# Minibinder design against Pseudomonas diguanylate cyclase

Target sequence: MLFKESVVTLHRELSRGFASNDPADPPASAAALLLVPEWTQALRLQQSLSLMVVTVDHVRAFSGQYGRELAEARLLHIGEVLKATAGRARDSVGRCSADAFMVLLPHTPADGARAVAERCQRAIRAAQVEPLLTASFGAGTLIPRSEAGHSVFFNTVAQLSEDATRAGGDRILTRHFAHSRTGAMRG

Starting binder sequence: SEIEAEIERLKARLRAARVRLEGYFQQIEAADEETPPGEYQRLQDGFYATAREIVELQTQIFALRRELA

All structures and effects described here come from computational prediction, and real binding may differ.

## 1. R18Y

R18Y, in the binder's first helix, leaves predicted affinity about the same. Arginine hydrogen-bonds to the backbone of target G17 and lies against F18. Tyrosine keeps the F18 contact, packs on L14 and bonds to that residue's backbone instead, apparently an even trade. The starting design remains the incumbent.

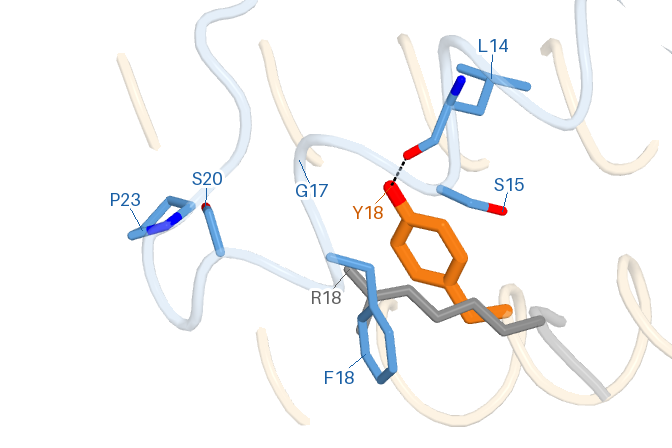
R18Y near target L14, G17 and F18, with the old side chain gray, the new one orange and target residues blue. These views use one predicted model apiece and draw its polar contacts as dashes; the text follows the consensus of the predictions, so the two can differ.

## 2. A51D

A51D, in the second helix, is predicted to weaken binding severely. Alanine sits just within reach of target L14 and L33. The variant has no reliable pose, but a plausible cause is the cost of burying a charge among leucines. A51 stays.

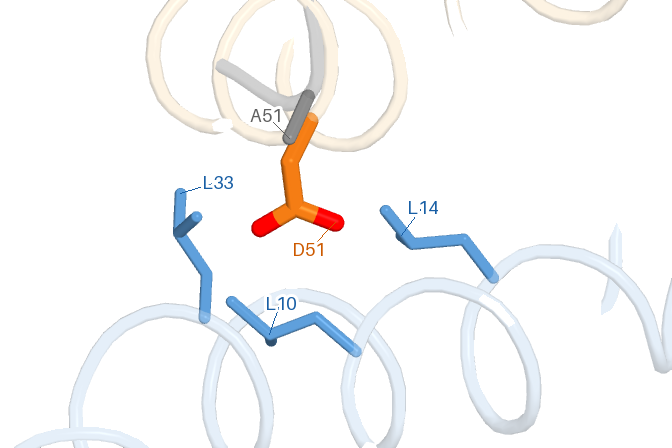
A51D laid onto the earlier pose, beside target L10, L14 and L33.

## 3. R65N

Predicted affinity holds steady with R65N, near the end of the second helix. Asparagine gives up the salt bridge to target D22, which suggests that this pairing contributes little, although new contacts with target K4 elsewhere may compensate. The change is not kept.

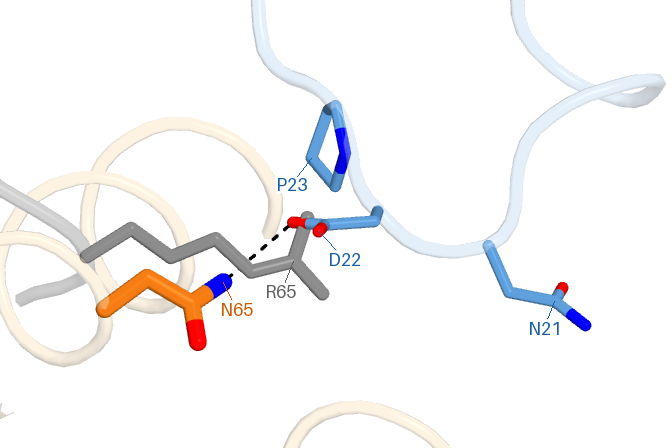
R65N beside target N21, D22 and P23.

## 4. T59I

T59I, in the second helix, is predicted to strengthen binding greatly. Threonine only grazes target P26, whereas isoleucine packs against the strand residues R95, C96 and S97. A larger, nonpolar side chain probably fills this space better. Elsewhere, binder Y48 shifts from target L2 and L33 to P37, and binder L64 meets target R68. This design becomes the incumbent.

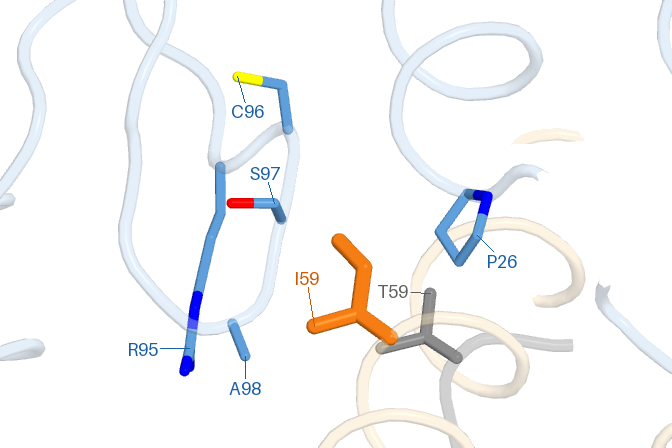
T59I with target P26, R95, C96 and S97.

## 5. R65Y

With R65Y, predicted affinity decreases. The incumbent's arginine only brushes target P23. Tyrosine packs against it, but binder L64 loses its contact with target R68, so the ring may be unsettling the end of the helix. R65 is retained.

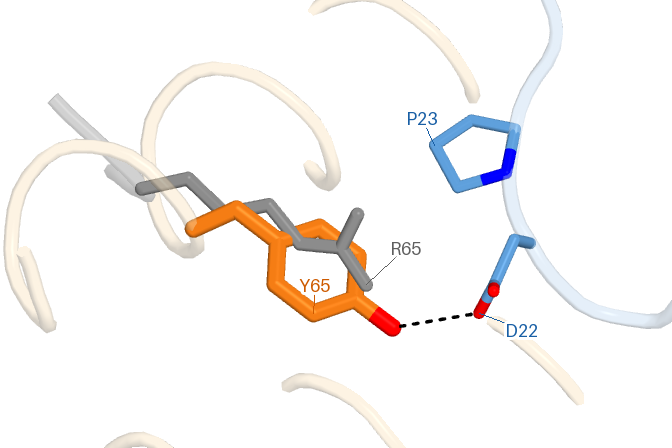
R65Y next to target D22 and P23.

## 6. F25L

F25L, in the first helix, is predicted to impair binding heavily. Phenylalanine spans V7, V8 and H11 on a target helix, while leucine reaches only H11. Covering the valines seems to take the breadth of the ring, and the incumbent keeps it.

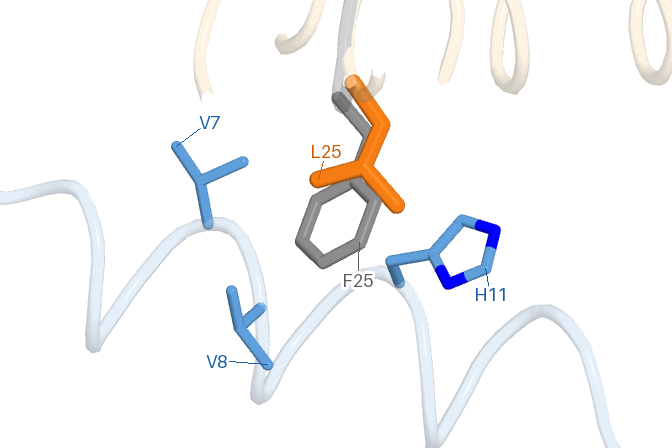
F25L against target V7, V8 and H11.

## 7. Y48S

The change Y48S lowers predicted affinity. From the second helix, tyrosine rests on target V7, L10 and P37, whereas serine makes only a faint contact with L2. A small polar residue probably leaves this hydrophobic patch uncovered. The change is dropped.

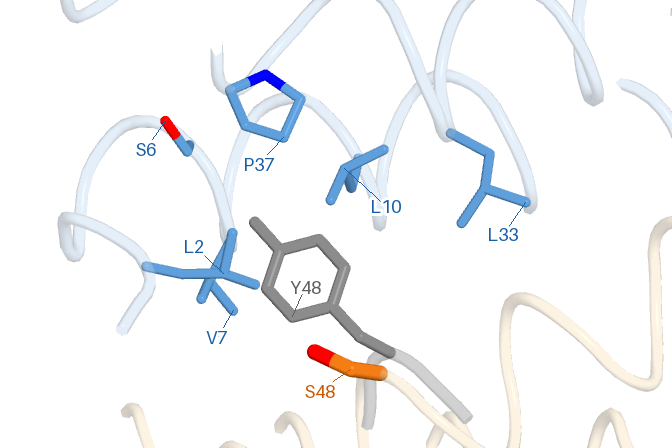
Y48S among target L2, V7, L10 and P37.

## 8. A63L

A63L, late in the second helix, is predicted to weaken binding. Leucine turns a marginal contact with target A98 into real packing, and binder K11 and R18 gain polar contacts. However, binder I59 loses target C96, hinting that the added bulk displaces a more valuable contact. A63 stays.

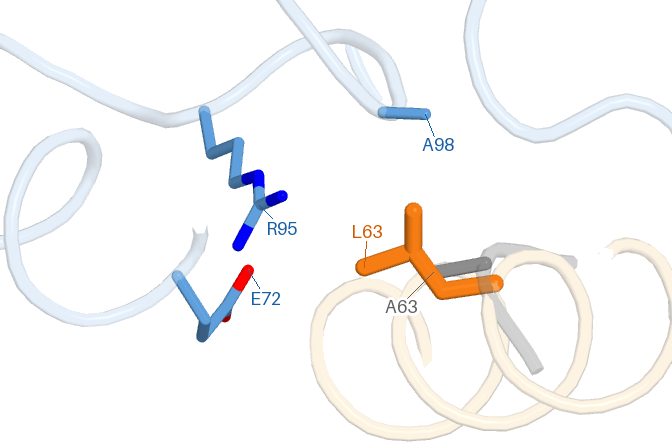
A63L near target E72, R95 and A98.

## 9. F62V

F62V makes no appreciable difference to predicted binding. Valine packs on target P26 from the second helix, as phenylalanine does, so an aromatic ring appears unnecessary here. The incumbent stands.

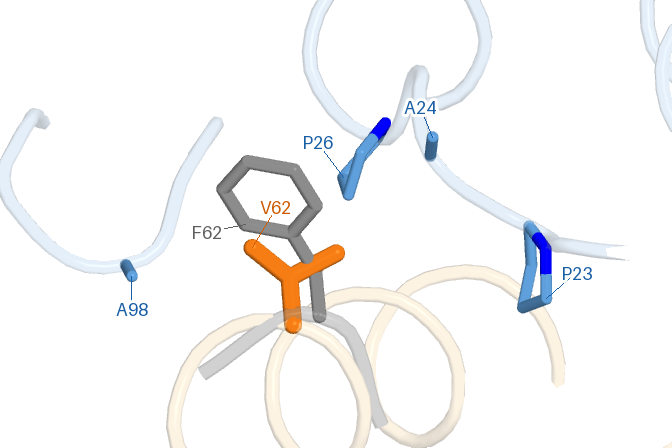
F62V with target P23, P26 and A98.

## 10. E22K

Predicted affinity decreases with E22K, in the first helix. Glutamate hydrogen-bonds to target H11, which lysine scarcely reaches, and binder Y48 also slips off target P37. The histidine may need a hydrogen-bond acceptor, a role lysine's side chain cannot fill. E22 is retained.

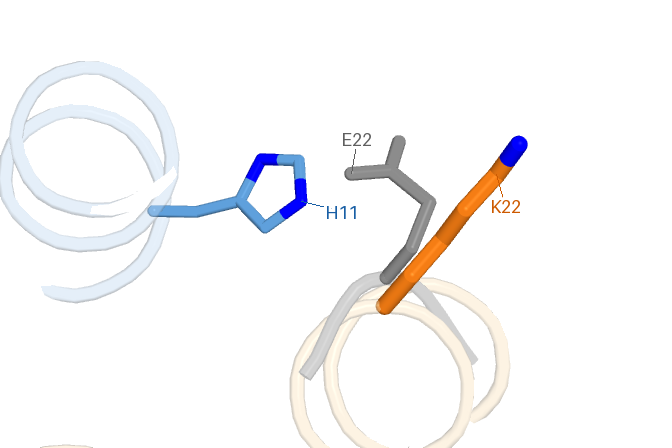
E22K opposite target H11.

## 11. A31E

A31E, in the loop between the binder's helices, has essentially no effect on predicted affinity. Like alanine, glutamate is only in fleeting contact with target K4, and no salt bridge forms despite the opposite charges. The change is not adopted.

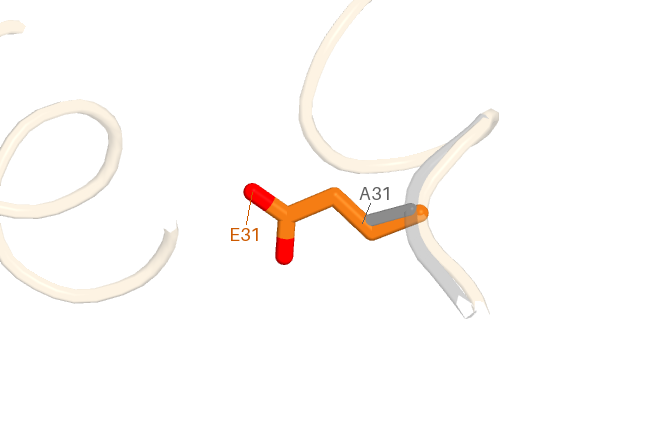
A31E with the old binder laid onto the new pose and no target residue near enough to draw.

## 12. F47M

F47M, in the second helix, is predicted to weaken binding sharply. Phenylalanine packs on target V7, L10 and H11, while methionine merely skims L2, V7 and L10. Binder F25 also loses target V8. A flexible chain seems a poor substitute for a flat, rigid ring, even though both are hydrophobic. F47 stays.

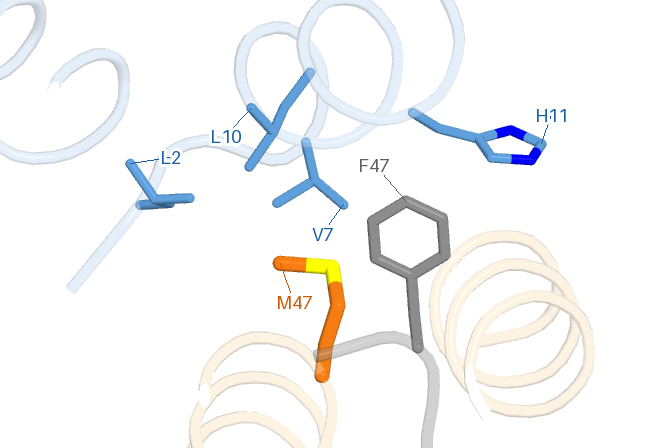
F47M facing target L2, V7, L10 and H11.

## 13. E22Y

E22Y brings a large decrease in predicted affinity. Tyrosine packs against target H11 but forms no hydrogen bond with it. As with lysine, losing that bond is a likely cost, though the contacts do not explain why this drop is larger. The incumbent is unchanged.

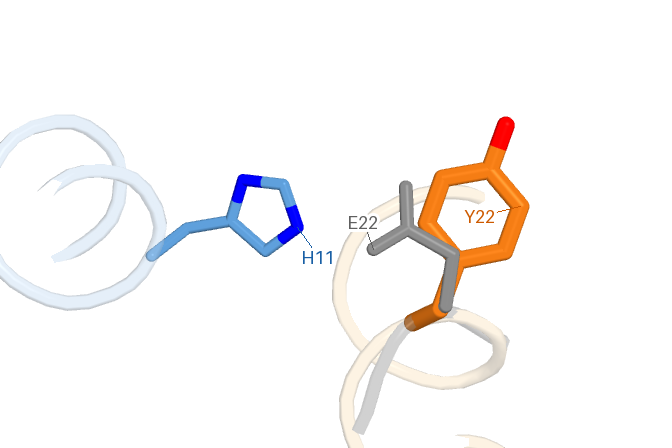
E22Y beside target H11.

## 14. Y48L

With Y48L, predicted binding stays roughly level. Leucine leaves target V7, L10 and P37 to pack on L2, and binder Q44 gains contacts with target M1 and L2. Taken with the serine result, this suggests that the position needs hydrophobic bulk but has a choice of partners. Y48 is kept.

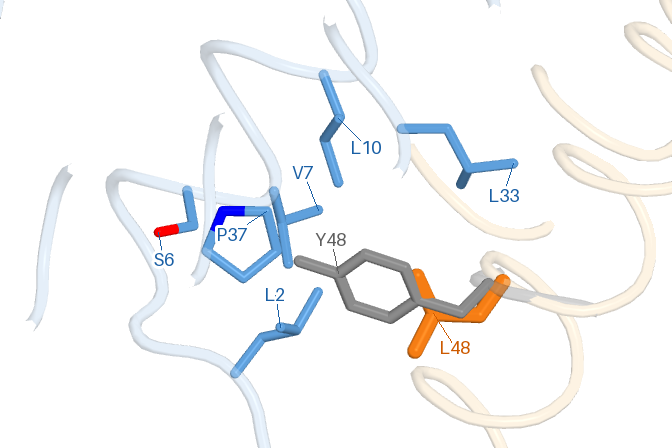
Y48L among target L2, V7, L10 and P37.

## 15. E22R

E22R is predicted to impair binding. Arginine behaves much like lysine: it hardly touches target H11, and binder Y48 loses target P37. Every replacement tried here forfeits the hydrogen bond, supporting the inference that it matters. E22 stays.

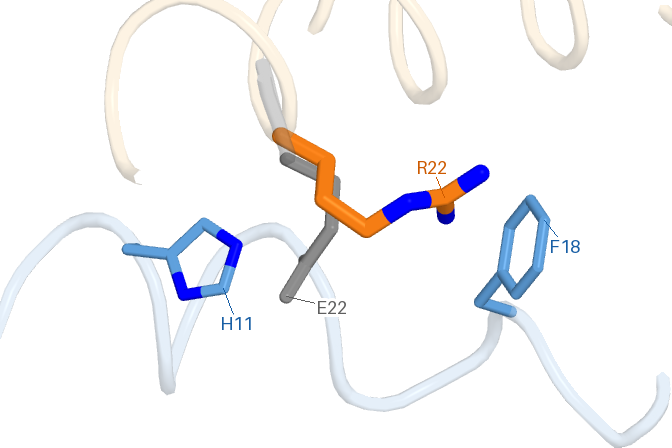
E22R near target H11 and F18.

## 16. A31T

A31T is predicted to improve binding. Where alanine sits at the limit of contact with target K4, threonine hydrogen-bonds to it through both side chain and backbone, and binder I28 now packs on K4 too. A short hydroxyl-bearing residue seems better placed to hold the lysine than the longer glutamate. This design becomes the incumbent.

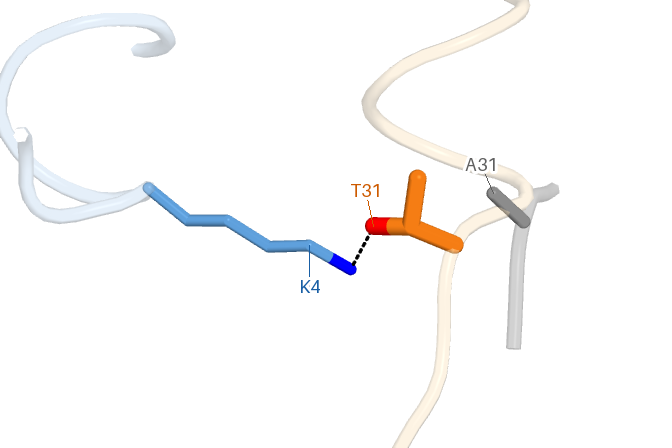
A31T beside target K4.

## 17. Q60R

Predicted affinity is largely unmoved by Q60R, in the second helix. Glutamine lightly touches target E72 and R95. Arginine forms a salt bridge with E72 but also brings its positive charge close to R95, and the effects may cancel. The incumbent keeps Q60.

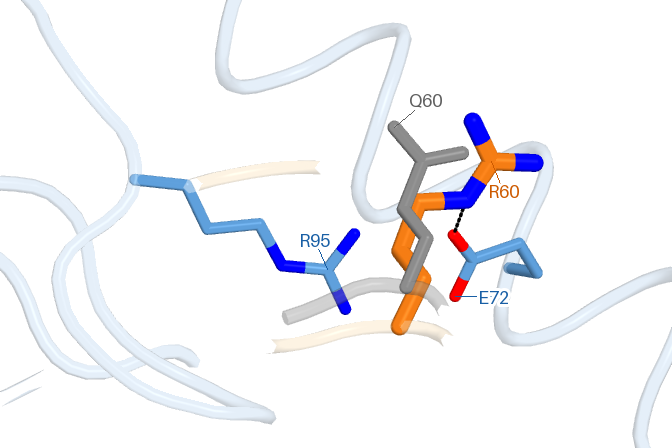
Q60R with target E72 and R95.

## 18. F62W

F62W is predicted to impair binding substantially. In this incumbent, phenylalanine only grazes target P23 and D25. Tryptophan packs on P26 and A98, but far along the helix binder Y40 loses target K4 and binder A51 loses target L10. Since valine is tolerated, the larger ring may be levering the helix out of place. The change is discarded.

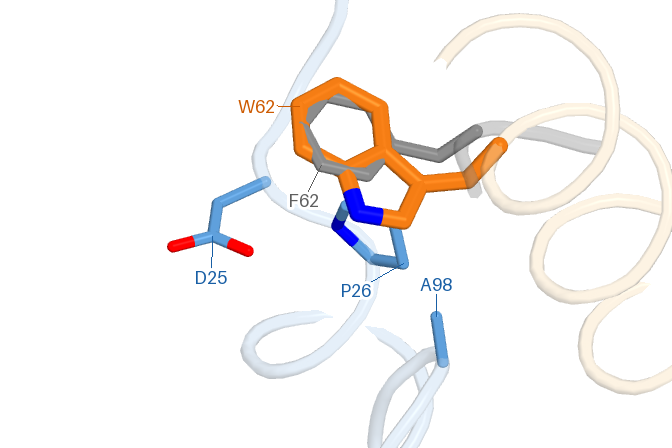
F62W near target D25, P26 and A98.

## The best design

The best design carries T59I and A31T, and its predicted affinity is far higher than that of the starting binder, with a confidently modelled interface.

Final sequence: SEIEAEIERLKARLRAARVRLEGYFQQIEATDEETPPGEYQRLQDGFYATAREIVELQIQIFALRRELA

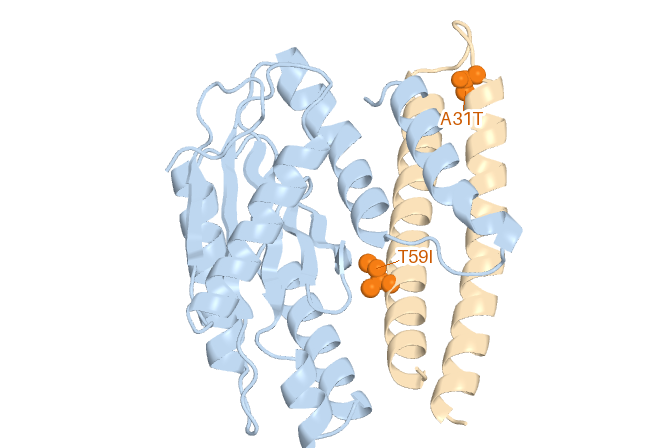
The final complex, with the target pale blue, the binder pale orange and the side chains changed from the start as orange spheres.

## What this target wants

The predictions favor aromatic rings at binder positions 25 and 47, covering target V7, V8, L10 and H11. Beside them, they favor glutamate at 22 to hydrogen-bond with target H11, a sizeable hydrophobic residue such as tyrosine or leucine at 48, and alanine over aspartate at 51. Isoleucine at 59 adds packing on the target's R95–S97 strand, and threonine at 31 holds target K4 from the binder's loop.

The predictions disfavor smaller or more flexible replacements for F25 and F47, serine at 48, and basic residues or tyrosine at 22. They also disfavor extra bulk near the end of the second helix: tryptophan at 62, leucine at 63 and tyrosine at 65 each gain local packing while contacts elsewhere are lost. Salt bridges from positions 60 and 65 bring no clear predicted benefit.